User: My target is a thioesterase domain-containing protein from Bacillaceae: MEHNNRMNPFRRYLGLKDFKSRDGFFEVRIDIFPDLLNFSGNVHGGVIASLVDMSIGNAVHPVLNENQYSTTVELKINYLKPLNGKTFTARSCLLHKGKTLLVGKADIFNEHDQLVATGTATFMILNKYNKKL

The starting design is a 93-residue minibinder: SEKEERKLLKELAKELKKEGVKLSVKSVRKLVRLAQKFSEKDLEDSGVVFLFGPWLHGAIQADDSPVPEMEEKDFKKIFKMFLKVAEEVKALQ

Modelled complex:
């Protein structure tokens, strides 16, 4: 039954499944259901953008030291095809790990393994105690 | 107590290597600390596993190690390994 009262409601709502690591990418499958759709019957671009940001951002956490945090400074998404049908897959990885900047990518595939969106995100590493101006 | 913690982390790194996961002790420590926020009952929570998956990937990539082929059951097995050590480390504190 419901086991997860501590999870962000959005992640629980998405119904994430079939996690795997393949070809250096982290993959997850998401079921398409009516609440994800716009009036045209396609998955809303904002849903896709949120998955790209979250997938890449989660990979940044283990790079941070205890006195550090990260913030997204750029998120770019190219929407290539309408996304509809029964499921889709998000694939993500880090591309660059620098002292200040981390860059990652995520690609979205429909149930026919066609690329429907591609995105990159840049995160800046900041120090929690470096607030004086 | 720091000697005991490092021994647990080194043992975990060794066991992870048997599973095809090559991580430095430093990266293992960071993941153990992140795992301290959860328990074994969270293995049933796909949203929590969705956090751990990218965490593990990021750590492997940060160590410049090859990312192994893994299915969902492998992620859950590895997450469980971290959860057990996280509890042991917490008990030393």
């Amino acid at each position: 039954m419901e086991h997860n009262n501590r999870m962000n409601p959005f992640r629980r709502y998405l119904g994430l499944k079939d996690f795997k690591s393949r070809d250096g990418f982290f993959e997850v499958r998401i079921d398409i259901f009516p609440d994800l759709l716009n009036f045209s019957g396609n998955v809303h671009g904002g849903v896709i953008a949120s998955l790209v940001d979250m997938s890449i951002g989660n990979a940044v956490h283990p790079v941070l030291n205890e006195n550090q945090y990260s913030t997204t400074v750029e998120l770019k998404i190219n929407y290539l095809k309408p996304l509809n049908g029964k499921t889709f897959t998000a694939r993500s990885c880090l591309l660059h790990k620098g002292k200040t900047l981390l860059v990652g990518k995520a690609d979205i595939f429909n149930e026919h393994d066609q690329l429907v969106a591609t995105g990159t995100a840049t995160f800046m590493i900041l120090n929690k105690y470096n607030k004086k101006l | 107590s720091e000697k005991e913690e490092r021994k647990l982390l080194k043992e975990l790194a060794k066991e992870l290597k048997k599973e095809g996961v090559k991580l430095s002790v430093k990266s293992v420590r960071k993941l153990v600390r992140l795992a301290q926020k959860f328990s074994e009952k969270d293995l049933e929570d796909s949203g929590v596993v969705f956090l751990f998956g990218p965490w593990l990937h990021g750590a492997i990539q940060a160590d410049d190690s090859p990312v192994p082929e893994m299915e969902e059951k492998d992620f859950k097995k590895i997450f469980k390994m971290f959860l057990k050590v996280a509890e042991e480390v917490k008990a030393l504190q």

How does it sit on the target?

Model: The binder's fourth helix supplies the center of the interface. Its F50 rests against target L16, F19, F26 and V28, while its P54, W55 and H57 cover target F25, F26 and the helix around P62. On one side, binder K30 and R33 reach target N65 and E66. On the other, a loop and the fifth helix follow target residues D18 to D23. All structures and binding effects described here are computed predictions, not laboratory measurements.

User: Describe the binding consequence of H57F.

Model: Decline, as predicted. Binder H57 lies against target F25 and F26. Phenylalanine might seem suited to those aromatic neighbors, but the variant cannot be placed reliably, which suggests that histidine's polar nitrogens or smaller ring matter. The starting design remains the incumbent, meaning the best so far.

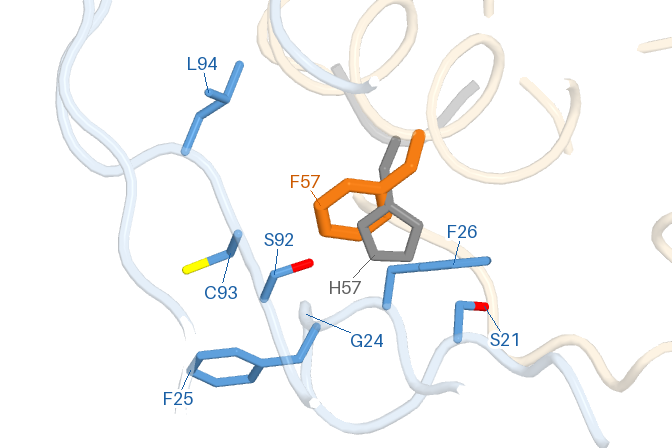
H57F near target F25 and F26, with the old side chain gray, the new one orange and target residues blue. These views use one predicted model apiece and draw its polar contacts as dashes; the text follows the consensus of the predictions, so the two can differ.

User: Would dropping the variant with H57E and E72F mean missing a better binder?

Model: No, predicted binding falls sharply. The edits remove the ring at binder position 57 and replace E72, which hydrogen-bonds from the fifth helix to the backbone of target D18 and F19. No dependable pose emerges, and either edit could be responsible.

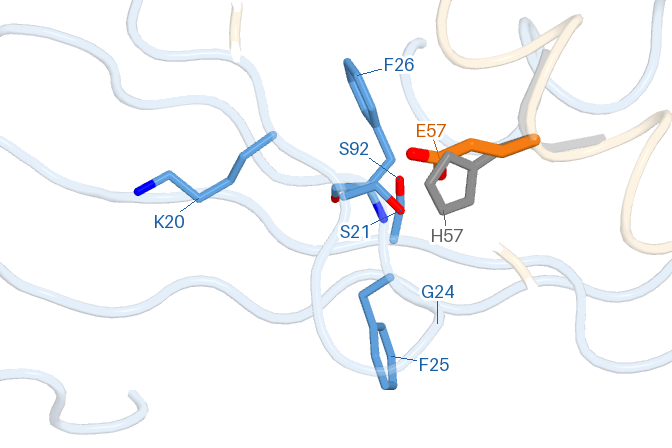
H57E near target F25 and F26, with the variant laid onto the earlier design's pose.

User: Compare G53L with the incumbent: which binds more tightly?

Model: The incumbent, by a wide predicted margin. Binder G53, in the fourth helix, only grazes target F26. The variant's placement is uncertain, but leucine plausibly needs more room than this spot offers.

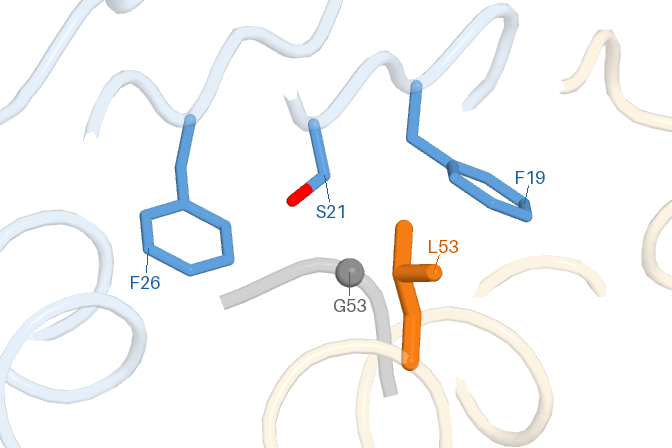
G53L beside target F19, S21 and F26.

User: What is the short verdict on K30Y?

Model: A large predicted decline. From the second helix, binder K30 hydrogen-bonds to target N65 and the backbone of V63. The variant has no convincing pose, perhaps because a rigid ring cannot reproduce the reach of lysine's flexible amine.

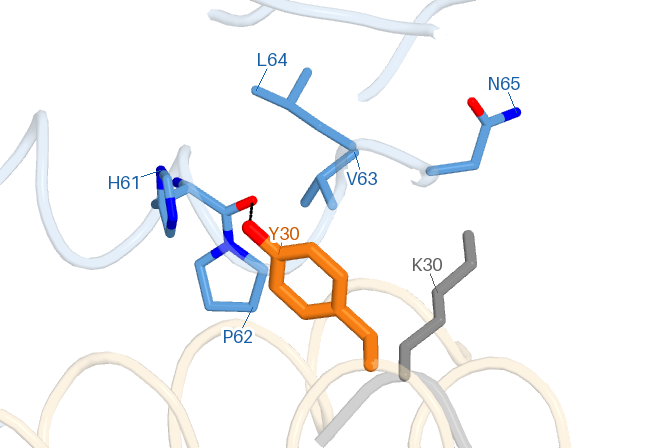
K30Y beside target V63, L64 and N65.

User: If I skip S46T with Q61V, do I miss a better binder?

Model: No, binding is expected to weaken. In the fourth helix, binder S46 brushes target L16 and F19, while Q61 touches target L94 and hydrogen-bonds to its backbone. Valine's side chain cannot make that bond, and both replacements are beta-branched, which helices tend to disfavor. Without a trustworthy pose, these remain possibilities.

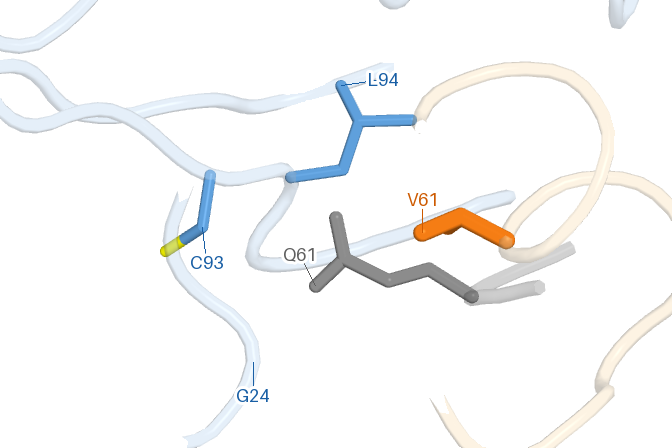
Q61V near target G24, C93 and L94.

User: Which holds the target more tightly, G58V or the incumbent?

Model: The incumbent is predicted to bind far better. Binder G58, also in the fourth helix, lightly touches target A59, P62 and L94. Valine may crowd this close approach, though the variant is too uncertainly placed to show it.

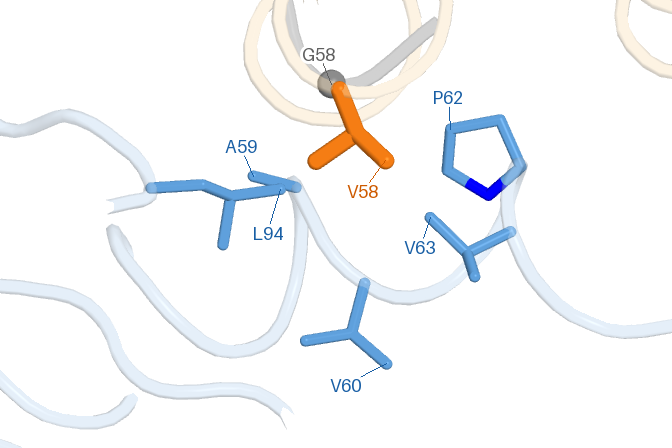
G58V near target A59, P62 and L94, with the variant laid onto the earlier design's pose.

User: Sum up E69S.

Model: Decline, by prediction. Binder E69, in the loop, leans on target R22 and hydrogen-bonds to the backbone of D23, despite sharing D23's charge. Serine removes that repulsion, yet yields no clear pose. Reach or negative charge beside R22 may matter more.

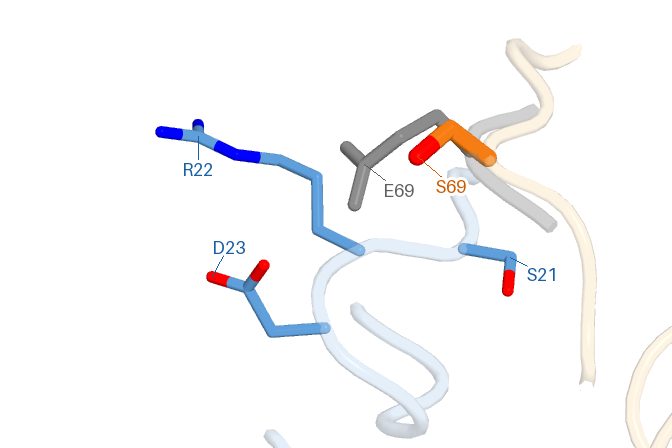
E69S beside target S21, R22 and D23.

User: Would dropping L51E with E69D mean missing a better binder?

Model: Yes, keep it; predicted binding improves. Binder L51, in the fourth helix, scarcely reaches target R11 and N58, whereas E51 forms a salt bridge with R11. Binder D69 keeps the contacts of E69, while P68 loses a backbone hydrogen bond to target S21. The new charge pair is a likely explanation, but neither edit is tested alone. Both carry forward in the new incumbent.

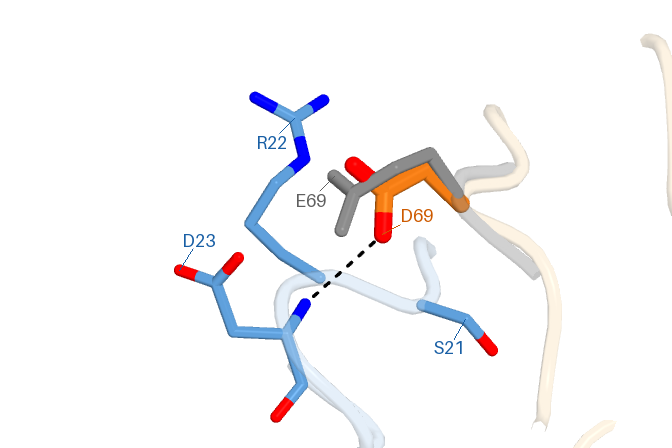
E69D beside target S21, R22 and D23.

User: Compare I60L plus M81L with the incumbent: which binds more tightly?

Model: The incumbent, according to the prediction. These binder positions, in the fourth and fifth helices, make no consistent target contact before or after. Elsewhere, binder K30 trades its hydrogen bond with target N65 for one with the backbone of P62. The contacts do not clearly explain the loss.

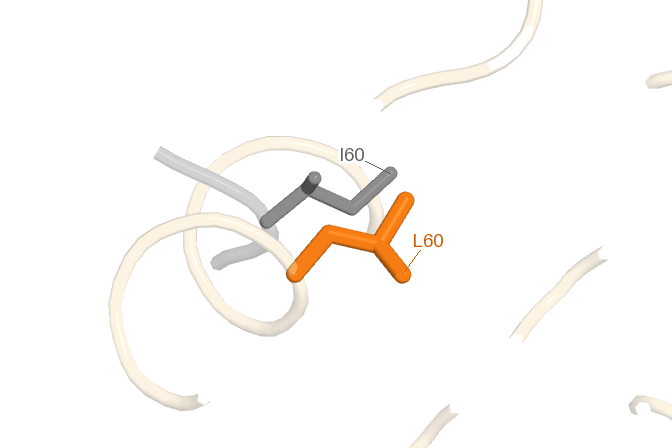
I60L, with no target residue close enough to be drawn.

User: Briefly, what is the consequence of M70W with E71K?

Model: A steep decline in modelled binding. In the incumbent's loop, M70 lies against target S21, their backbones hydrogen-bonded, and E71 forms a salt bridge with target R22. The variant lacks a reliable pose. Lysine could repel R22 and bulky tryptophan could disturb the backbone pairing, but their effects cannot be separated.

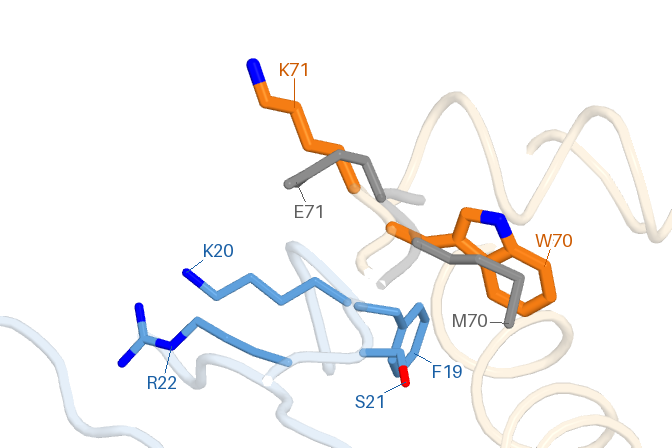
M70W and E71K near target K20, S21 and R22.

User: If I skip G53A, do I miss a better binder?

Model: Yes, it is predicted to bind far better. Where glycine only grazes target F26, binder A53 nestles against both F19 and F26. Binder E51 also gains a hydrogen bond to the backbone of target N8, while E72 loses both its backbone pairing with target F19 and its proximity to the like-charged D18. Alanine favors helices, and its methyl group probably fills a space too small for leucine. G53A joins the incumbent.

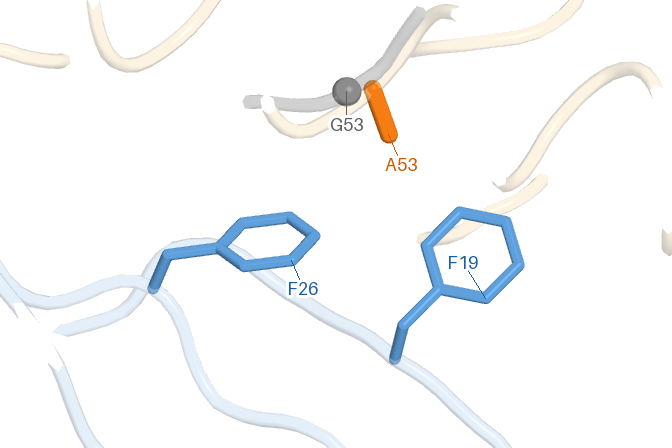
G53A beside target F19 and F26.

User: Which binds more tightly, Q61M with F75T or the incumbent?

Model: The incumbent, by a large computed margin. Binder Q61 now hydrogen-bonds to the backbones of target G24 and L94, and F75, in the fifth helix, covers target F19, K20, S21 and F26. Methionine lacks glutamine's amide, and threonine offers much less nonpolar surface than phenylalanine. Either loss might explain why the variant finds no definite position.

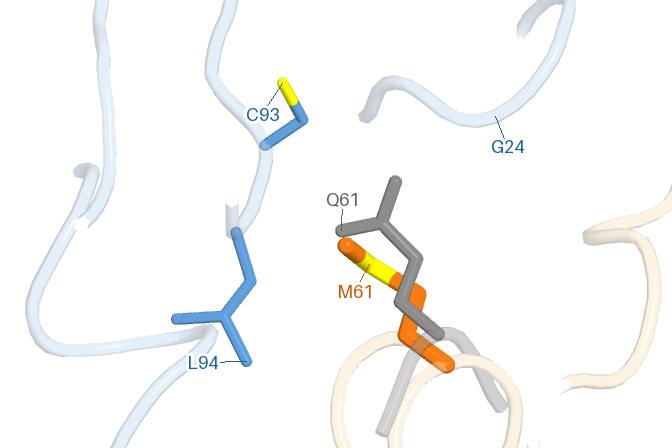
Q61M near target G24, C93 and L94.

User: Describe R33K with D69A.

Model: Decline, in the prediction. Binder position 33, in the second helix, keeps its salt bridge with target E66, and L34 gains contact with target P62. Binder D69, however, has a salt bridge with target R22 and a hydrogen bond to the backbone of D23, whereas A69 merely brushes S21. That loss is a plausible cause and agrees with E69S, though R33K may contribute.

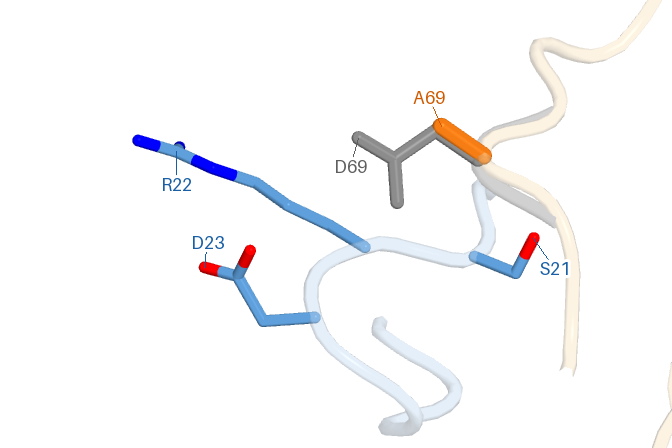
D69A beside target S21, R22 and D23.

User: Would passing over H57F on the present incumbent mean missing a better binder?

Model: No, predicted binding drops greatly. Here binder H57 hydrogen-bonds to target S21 and the backbone of G24, besides touching F25 and F26. F57 touches all four and C93, but makes neither bond. Binder P68 and M70 gain backbone hydrogen bonds to target S21, while M70 loses its packing there. The added contacts apparently cannot replace histidine's polar ones.

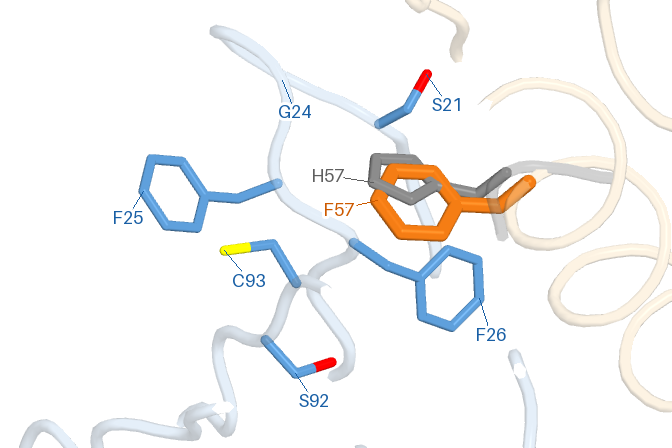
H57F among target S21, G24, F25, F26 and C93.

User: Compare P54T with the incumbent: which binds more tightly?

Model: Neither; their predicted binding is about equal. In the fourth helix, threonine rests against target F26 and N58 as proline does, although binder V48 loses contact with target M7. Proline's ring therefore seems dispensable, but the edit is not carried forward.

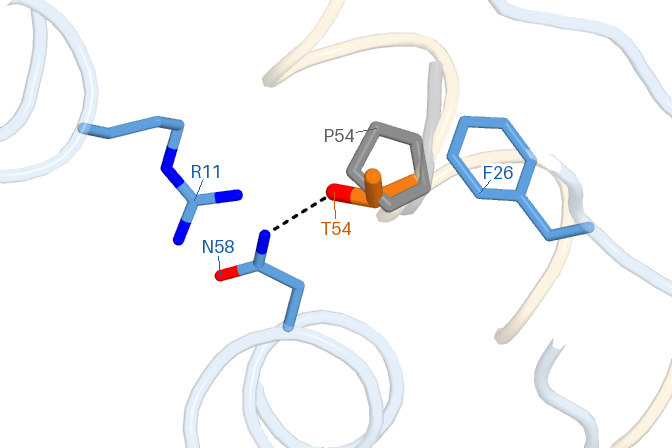
P54T near target R11, F26 and N58.

User: What is the short verdict on F38S with Q61R?

Model: A large predicted decline. Binder F38, in a loop, only skims target R6, while Q61 sits against target C93 and L94 and bonds to the backbones of G24 and L94. The variant cannot be positioned with confidence. Arginine may be too long for that site, or losing phenylalanine may unsettle the binder itself.

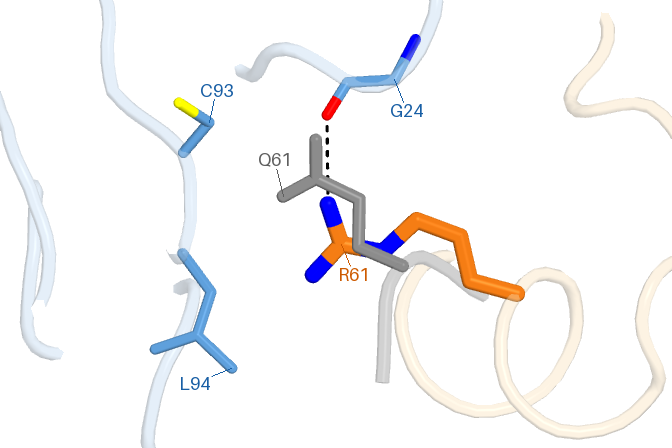
Q61R near target G24, C93 and L94.

User: Which design is best overall?

Model: The one carrying L51E, G53A and E69D, which has a confidently modelled interface and is predicted to bind far better than the start: SEKEERKLLKELAKELKKEGVKLSVKSVRKLVRLAQKFSEKDLEDSGVVFEFAPWLHGAIQADDSPVPDMEEKDFKKIFKMFLKVAEEVKALQ

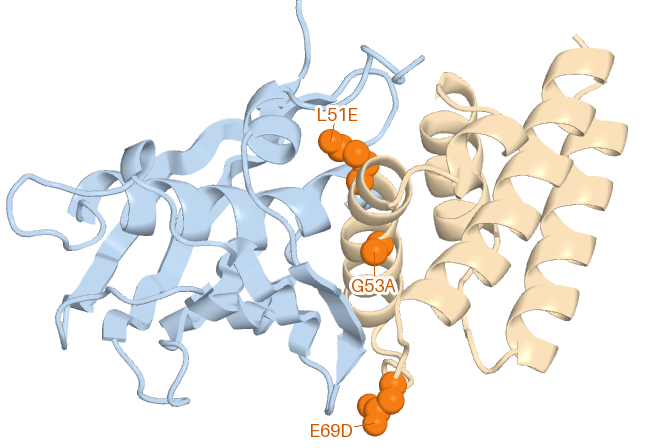
The whole final complex, with the target pale blue, the binder pale orange and the side chains changed by L51E, G53A and E69D as orange spheres.

User: What does this target want from a binder?

Model: The predictions favor closely fitted nonpolar side chains over target F19 and F26, supplied by binder F50, A53 and F75. Size matters at position 53, where alanine does far better than glycine and leucine far worse. Position 54 accepts proline or threonine, and binder W55 covers target H61 and P62.

Around that core, they favor complementary charges: binder E51 for target R11, D69 and E71 for target R22, and a positive residue at 33 for target E66. They also favor keeping the hydrogen-bonding side chains of binder K30, H57 and Q61. The outcomes for positions 33, 51, 61, 71 and 75 come only from paired edits, and the roles of F50 and W55 rest on contacts alone.

They argue against leucine at binder position 53, valine at 58, tyrosine at 30, removing the acid at 69, and trading H57 for phenylalanine, even beside the target's aromatic rings.